Our target is arsenate reductase from a Flavobacteriales bacterium.

Target sequence: MLKATFFYLKTCDTCRRILKELSVPDGLVLREIKTSPVTPTELENIKDHFASYEELFNKRAVKFRSIDSSSFKDVDYKKLLLSDYTFLKRPVLLMEDKAFAGNSKATVLQMMLALKQK

Starting nanobody, numbered sequentially rather than by an antibody scheme: QVQLQESGGGLVQPGGSLRLSCAASGLTVDDSGMGWFRQAPGKEREFVAMILNFPVFTDYADSVKGRFTISRDNGKNTVYLQMDSLKPEDTAVYYCAAPDKEGYYGHEPSNYSSWGQGTQVTVSS

Predicted starting complex, target first:
Amino acid sequence: MLKATFFYLKTCDTCRRILKELSVPDGLVLREIKTSPVTPTELENIKDHFASYEELFNKRAVKFRSIDSSSFKDVDYKKLLLSDYTFLKRPVLLMEDKAFAGNSKATVLQMMLALKQK
Amino acid sequence: QVQLQESGGGLVQPGGSLRLSCAASGLTVDDSGMGWFRQAPGKEREFVAMILNFPVFTDYADSVKGRFTISRDNGKNTVYLQMDSLKPEDTAVYYCAAPDKEGYYGHEPSNYSSWGQGTQVTVSS
């Protein structure tokens, strides 16, 4: 049984394309992050697969433009990730043994391959 | 033990202003994020504003942007909500809230573990 969660935003074109192509495999949990934001526990579970919270952080978020990040430590990215859904990169695919975050072509391909192997 | 107490509510005419205060004990507002929420009769509690000391970040519900300002006074361990250009639809009980010590912030009431008892704001002719 697939145990995976796909964190996405309804207005994200890449997210919608992935969902359309996948035909939503059995056992895939879909989480729309605007209406059901990532919890602290879920963020920790995602982060465990990355070197830093900064790797999960969407620096192109409009609300980030007014924030002075020049003295940030990694914990500061964590605080913002839990303050507003727009700070999280999307999509995020969290599986038991791996995770992927972002919308680059390479990352999306890795997500698709991981889901087909299950 | 965290205790939060709101004050400053009342009756005000449309277009008027009020300043709400949230006095905190059992936590330091400088070290914690704080939020303001409101609940109108028959509706669910909704997000109004939040403040984070570092990173320096404030955010507002779309319905109050440009009219409400959240701030804090660390010397008094107090968070404020300045409400200007009040409208009848702002009528509600206003609550301040804090997450647990290692908690997180945001727009969701479930991110907050400590709540004040609320202060009524009524905007009416």

None of these binders has been made or tested, so every structure and binding effect here is a prediction.

## Mutant 1: position 55

If we make Pro55→Val in the nanobody's CDR2, the starting design is predicted to remain the better binder by far. The proline rests against the target's Phe72, Asp76, Lys79 and Leu80, whereas the valine mutant cannot be placed reliably on the target. Valine is similarly small and hydrophobic, so what it lacks may be the ring that restrains the backbone.

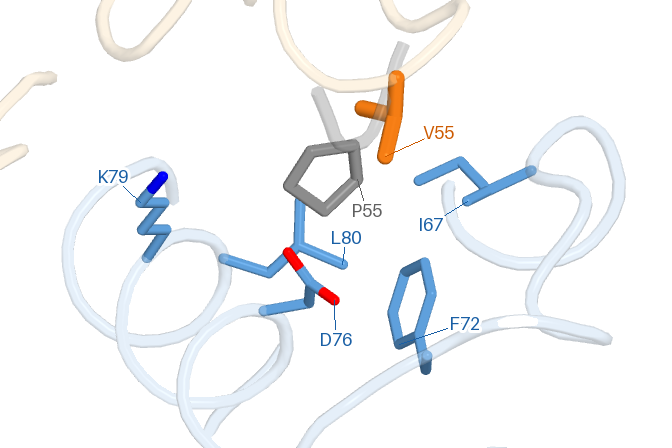
Pro55→Val beside target Phe72, Asp76, Lys79 and Leu80, with the old side chain gray, the new one orange and target residues blue. The close-ups each come from a single predicted structure, whose polar contacts are dashed; the discussion ignores those that don't recur across predictions.

## Mutant 2: positions 57 and 111

Predicted affinity drops sharply with Phe57→Met in CDR2 and Asn111→Ile in CDR3. The binder's Phe57 lies against the target's Lys63, Ile67, Leu80, Ser83 and Phe87, while Asn111 has no consistent partner. The mutant's binding position is uncertain. We might suspect the loss of a flat ring from a largely hydrophobic patch, but the two mutations are not separated.

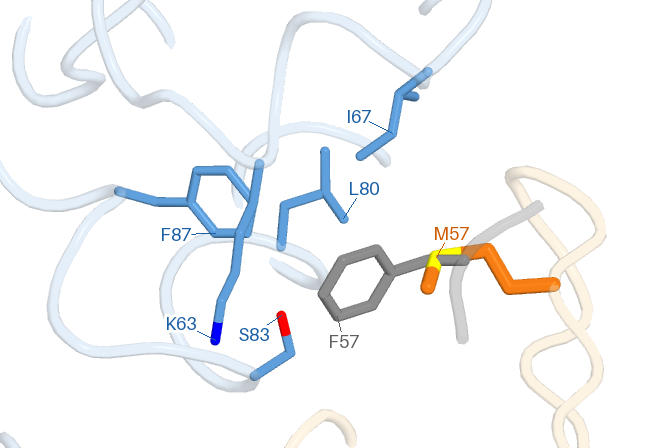
Phe57→Met with target Lys63, Ile67, Leu80, Ser83 and Phe87.

## Mutant 3: position 55

With Pro55→Asn in place, the target is expected to be engaged far worse than by the starting design. No dependable arrangement replaces the proline's contacts around target Phe72 and Leu80. A polar residue now fares as poorly as a hydrophobic one, which points toward proline's particular shape.

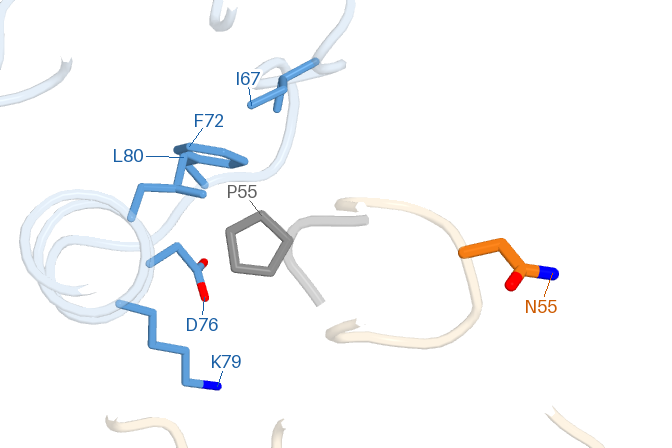
Pro55→Asn, overlaid on the earlier pose, near target Phe72, Asp76, Lys79 and Leu80.

## Mutant 4: position 57

If we make Phe57→Leu alone, the starting design stays far ahead in predicted binding. Leucine keeps the hydrophobic character, yet the complex is no longer well defined. The patch around target Ile67, Leu80 and Phe87 seems to need the breadth of an aromatic ring.

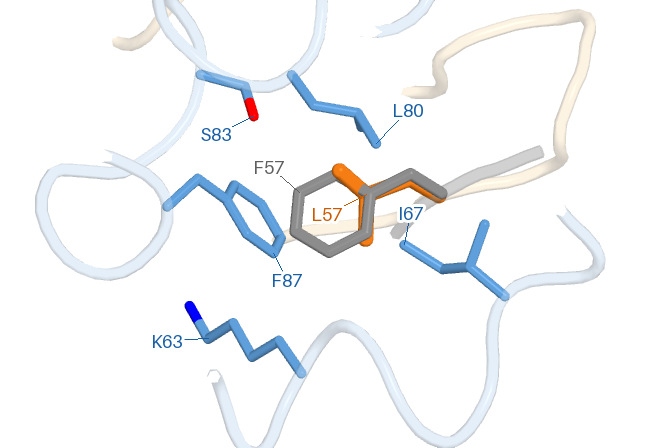
Phe57→Leu with target Lys63, Ile67, Leu80, Ser83 and Phe87.

## Mutant 5: position 59

Predicted affinity rises greatly with Asp59→Asn in CDR2. The aspartate forms a salt bridge with the target's Lys63, but it also sits near the negative charge of Asp84. Asparagine hydrogen-bonds to both, and to the backbone of Ser83. Elsewhere, the binder's Met50 now meets Ser83, and its Lys65 comes near the like-charged Lys63.

Why would giving up a salt bridge help? Probably because the neutral amide removes a repulsion and can donate hydrogen bonds as well as accept them. We carry Asn59 forward in the best design so far.

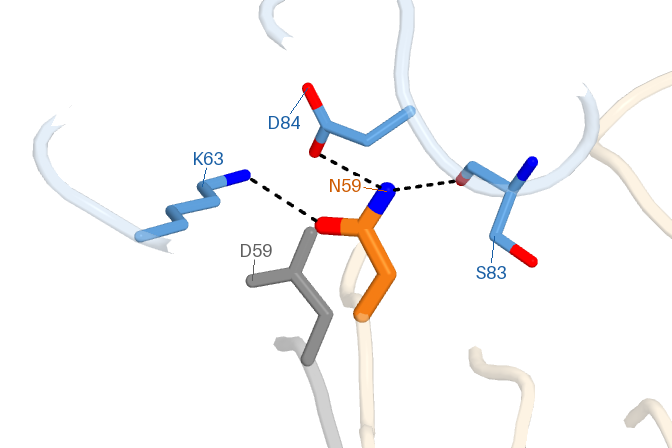
Asp59→Asn with target Lys63, Ser83 and Asp84.

## Mutant 6: positions 101, 104 and 111

With Lys101→Val, Tyr104→Thr and Asn111→Glu in CDR3, modelled binding is far weaker than for the best design so far. The binder's Tyr104 lies against target Pro40, Lys78 and Leu82 and hydrogen-bonds to Lys78. Threonine keeps only Pro40, and the nanobody shifts on the target. Position 111 loses a faint touch on Pro40, and position 101 has no regular contact before or after. The tyrosine is our likeliest suspect, though it does not change alone.

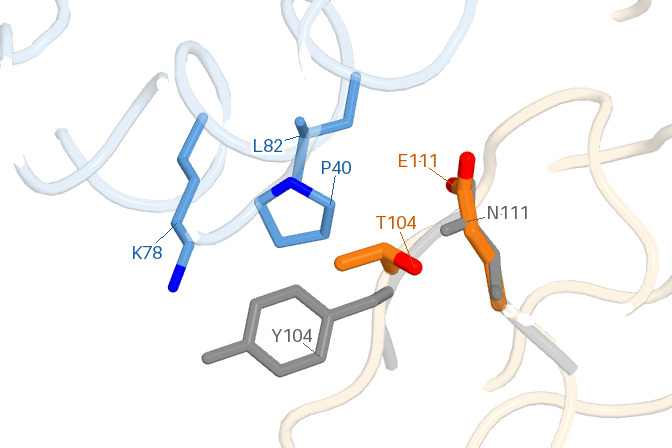
Tyr104→Thr and Asn111→Glu with target Pro40, Lys78 and Leu82.

## Mutant 7: position 104

If we make only Tyr104→Thr, the best design so far is again predicted to bind far better, so this mutation is damaging by itself. The mutant has no trustworthy placement. Threonine keeps a hydroxyl but is presumably too short to span target Pro40, Lys78 and Leu82.

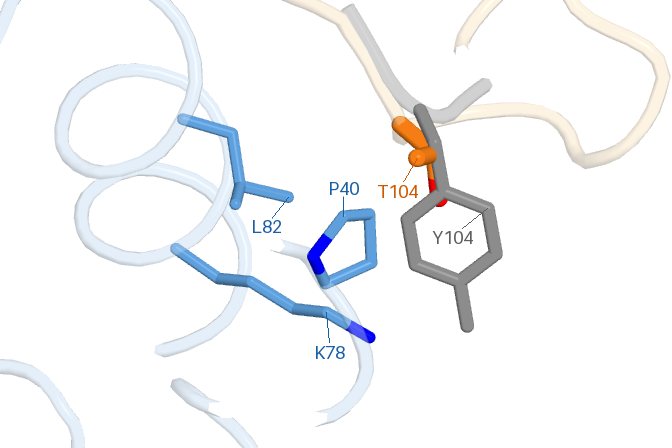
Tyr104→Thr, overlaid on the earlier pose, near target Pro40, Lys78 and Leu82.

## Mutant 8: positions 55, 59 and 101

Predicted affinity falls steeply with Pro55→Val, Asn59→Asp and Lys101→Val, and the binding mode is unresolved. We lose the proline beside target Phe72 and Leu80, and restore a negative charge where the amide bonded to Lys63, Ser83 and Asp84. Both choices have already been unfavorable separately, so we learn little about the binder's Lys101, which has no lasting contact.

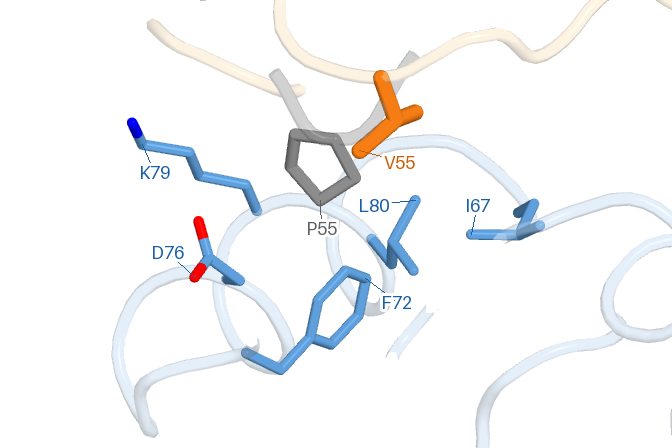
Pro55→Val with target Phe72, Asp76, Lys79 and Leu80.

## Mutant 9: positions 31, 102 and 105

With Asp31→Gln in CDR1, plus Glu102→Asp and Tyr105→Val in CDR3, the target is predicted to be engaged better than by the best design so far. The binder's position 31 gives up a salt bridge with target Lys79, and position 102 remains without a stable partner. Tyr105 grazes the target's Lys79, Leu82 and Ser83, while valine brushes only the latter two. Nearby, the binder's Tyr104 leaves Pro40 and gains Lys79, and its His107 reaches Pro37.

A smaller neighbor may let Tyr104 resettle, but the contacts do not clearly explain the gain, and no single mutation can take the credit. All three go forward.

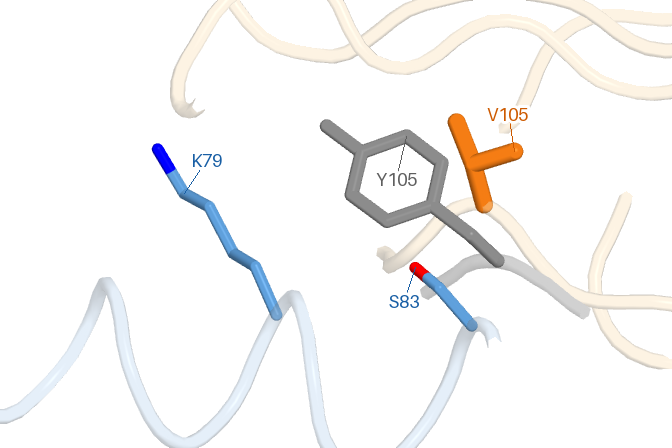
Tyr105→Val with target Lys79 and Ser83.

## Mutant 10: positions 52, 55 and 106

If we combine Leu52→Met, Pro55→Trp and Gly106→Met, the best design so far should remain much the stronger binder. Beforehand, Leu52 in CDR2 leans on target Lys79, Pro55 sits by Phe72 and Leu80, and Gly106 in CDR3 skims Leu82. Afterward, no convincing complex emerges. Added bulk and altered loop shape are both plausible causes.

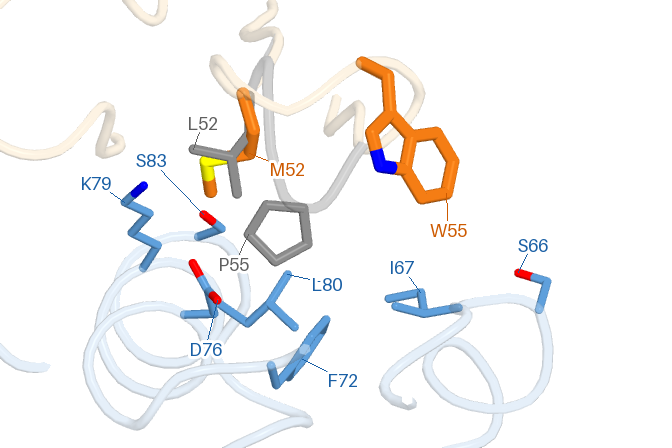
Pro55→Trp and Leu52→Met, overlaid on the earlier pose, near target Phe72, Asp76, Lys79 and Leu80.

## Mutant 11: position 52

Predicted affinity is far lower with Leu52→Thr, and the nanobody's placement becomes uncertain. Leucine's only listed partner is target Lys79, but lysine has a long hydrocarbon stem that suits hydrophobic packing. The shorter, more polar threonine may fail to cover it, or may support CDR2 less well.

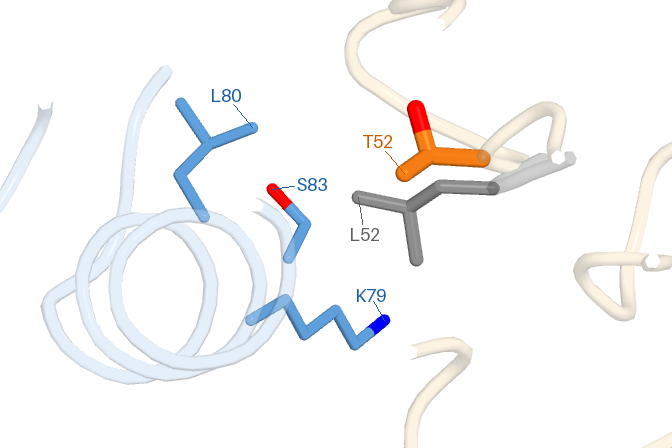
Leu52→Thr with target Lys79, Leu80 and Ser83.

## Mutant 12: positions 29, 55 and 104

With Val29→Phe, Pro55→Val and Tyr104→Pro in place, modelled binding is far worse, with no reliable docking position. Val29 in CDR1 has no persistent target contact. However, we again remove the proline beside target Phe72, along with a tyrosine that now lies along Val75, Lys78, Lys79 and Leu82. Either loss could plausibly be enough.

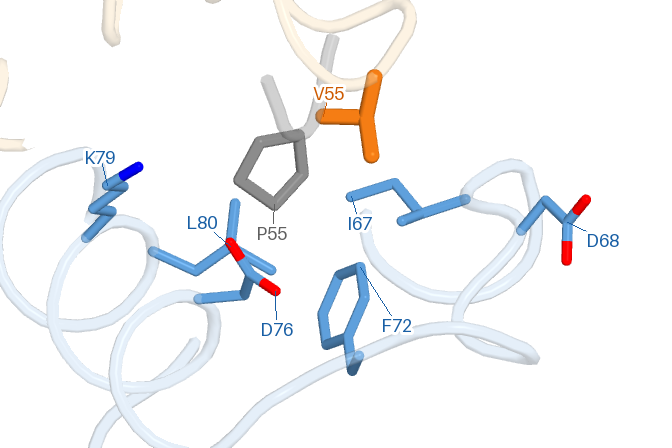
Pro55→Val with target Phe72, Asp76, Lys79 and Leu80.

## Mutant 13: positions 57, 104 and 107

If we introduce Phe57→Asn, Tyr104→Glu and His107→Phe, the best design so far keeps a wide predicted lead. Polar side chains replace the rings facing target Leu80 and Phe87 on one side and Lys78, Lys79 and Leu82 on the other. The histidine touching Pro37 also changes, and the complex is poorly defined. Glutamate might seem suited to those lysines, but it does not rescue this combination.

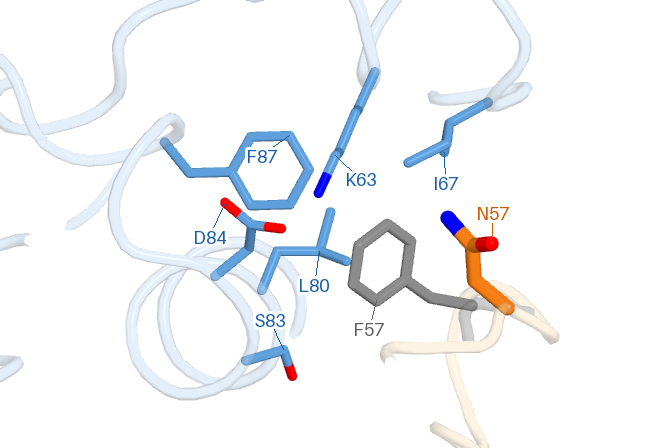
Phe57→Asn, overlaid on the earlier pose, near target Lys63, Leu80, Asp84 and Phe87.

## Mutant 14: positions 57 and 107

Predicted affinity goes up with Phe57→Tyr and His107→Ser. Tyrosine keeps the contacts with target Lys63, Leu80, Asp84 and Phe87, trades Ser83 for Ile67, and adds a hydrogen bond to Asp84. Serine only brushes Pro37, where histidine made fuller contact. Elsewhere, the binder's Asn59 nestles against Asp84, its framework Asp62 forms a salt bridge with Lys34, and its Tyr104 regains the hydrogen bond to Lys78.

Keeping the ring while adding a donor for Asp84 is an appealing explanation, although serine may contribute too. We keep both mutations.

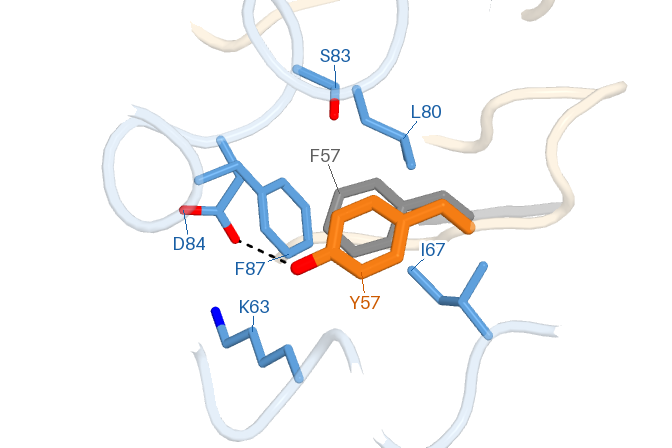
Phe57→Tyr with target Lys63, Ile67, Leu80, Asp84 and Phe87.

## Mutant 15: positions 57, 59 and 104

With Tyr57→Arg, Asn59→Asp and Tyr104→Pro in place, the target is expected to be held far more weakly, and no clear binding mode appears. Arginine could in principle pair with target Asp84, but it brings charge to Leu80 and Phe87. Meanwhile, aspartate returns beside Asp84, and proline cannot offer tyrosine's hydrogen bond to Lys78. We cannot divide the blame.

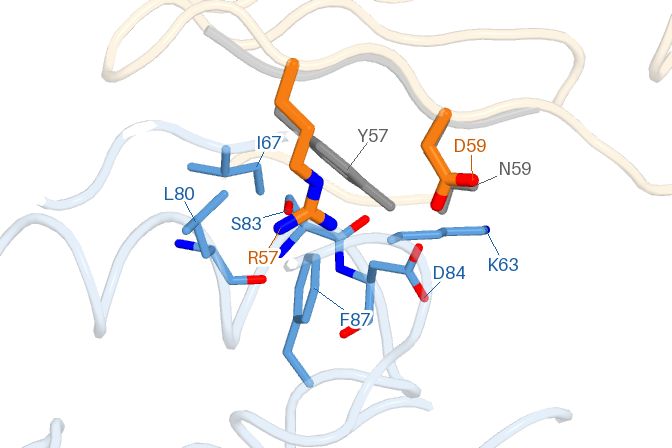
Tyr57→Arg and Asn59→Asp, overlaid on the earlier pose, near target Lys63, Leu80, Asp84 and Phe87.

## Mutant 16: positions 52, 57 and 107

If we make Leu52→Ile, Tyr57→Ser and Ser107→Gly, the best design so far is predicted to bind far better. Isoleucine changes the branching beside target Lys79, serine removes the ring from Ile67, Leu80 and Phe87, and glycine drops a side chain that scarcely meets Pro37. The mutant cannot be positioned with any certainty. Losing the ring fits our earlier results, but this mutant does not isolate it.

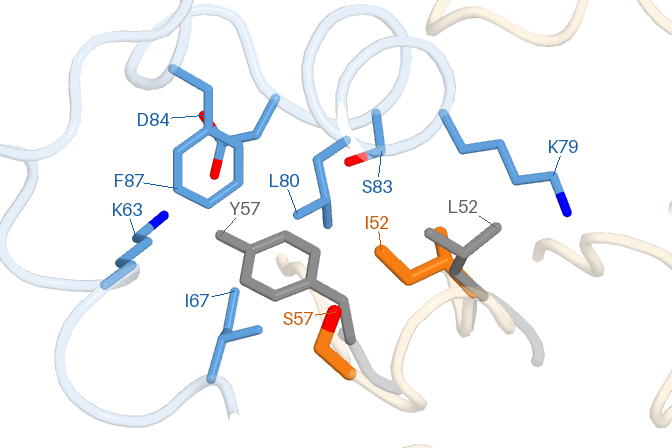
Tyr57→Ser and Leu52→Ile, overlaid on the earlier pose, near target Lys79, Leu80, Asp84 and Phe87.

## What the predictions favor

The best design overall is mutant 14, carrying Asp31→Gln, Phe57→Tyr, Asp59→Asn, Glu102→Asp, Tyr105→Val and His107→Ser. Its interface is modelled with confidence, and it is predicted to bind far better than the starting nanobody.

Final sequence: QVQLQESGGGLVQPGGSLRLSCAASGLTVDQSGMGWFRQAPGKEREFVAMILNFPVYTNYADSVKGRFTISRDNGKNTVYLQMDSLKPEDTAVYYCAAPDKDGYVGSEPSNYSSWGQGTQVTVSS

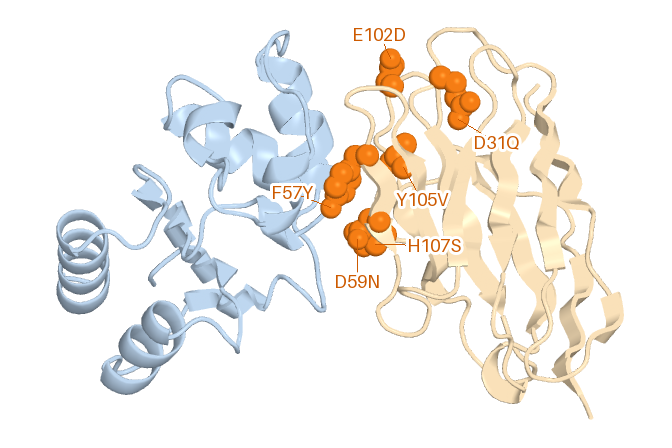
The final complex, with the target pale blue, the binder pale orange and side chains that differ from the start as orange spheres.

So what does this target want? The predictions favor a CDR2 with leucine at 52 against the target's Lys79, and proline at 55 against Phe72, Asp76 and Leu80. Position 57 calls for an aromatic ring over Ile67, Leu80 and Phe87, with tyrosine also able to hydrogen-bond to Asp84. Position 59 prefers a neutral amide among Lys63, Ser83 and Asp84. In CDR3, tyrosine at 104 covers Pro40, Lys78, Lys79 and Leu82, while smaller residues are accommodated at 105 and 107.

The predictions argue against shortening Leu52, replacing Pro55, or removing the ring at 57 or 104. They also warn against a negative charge beside the target's Asp84, even when that charge earns a salt bridge with Lys63.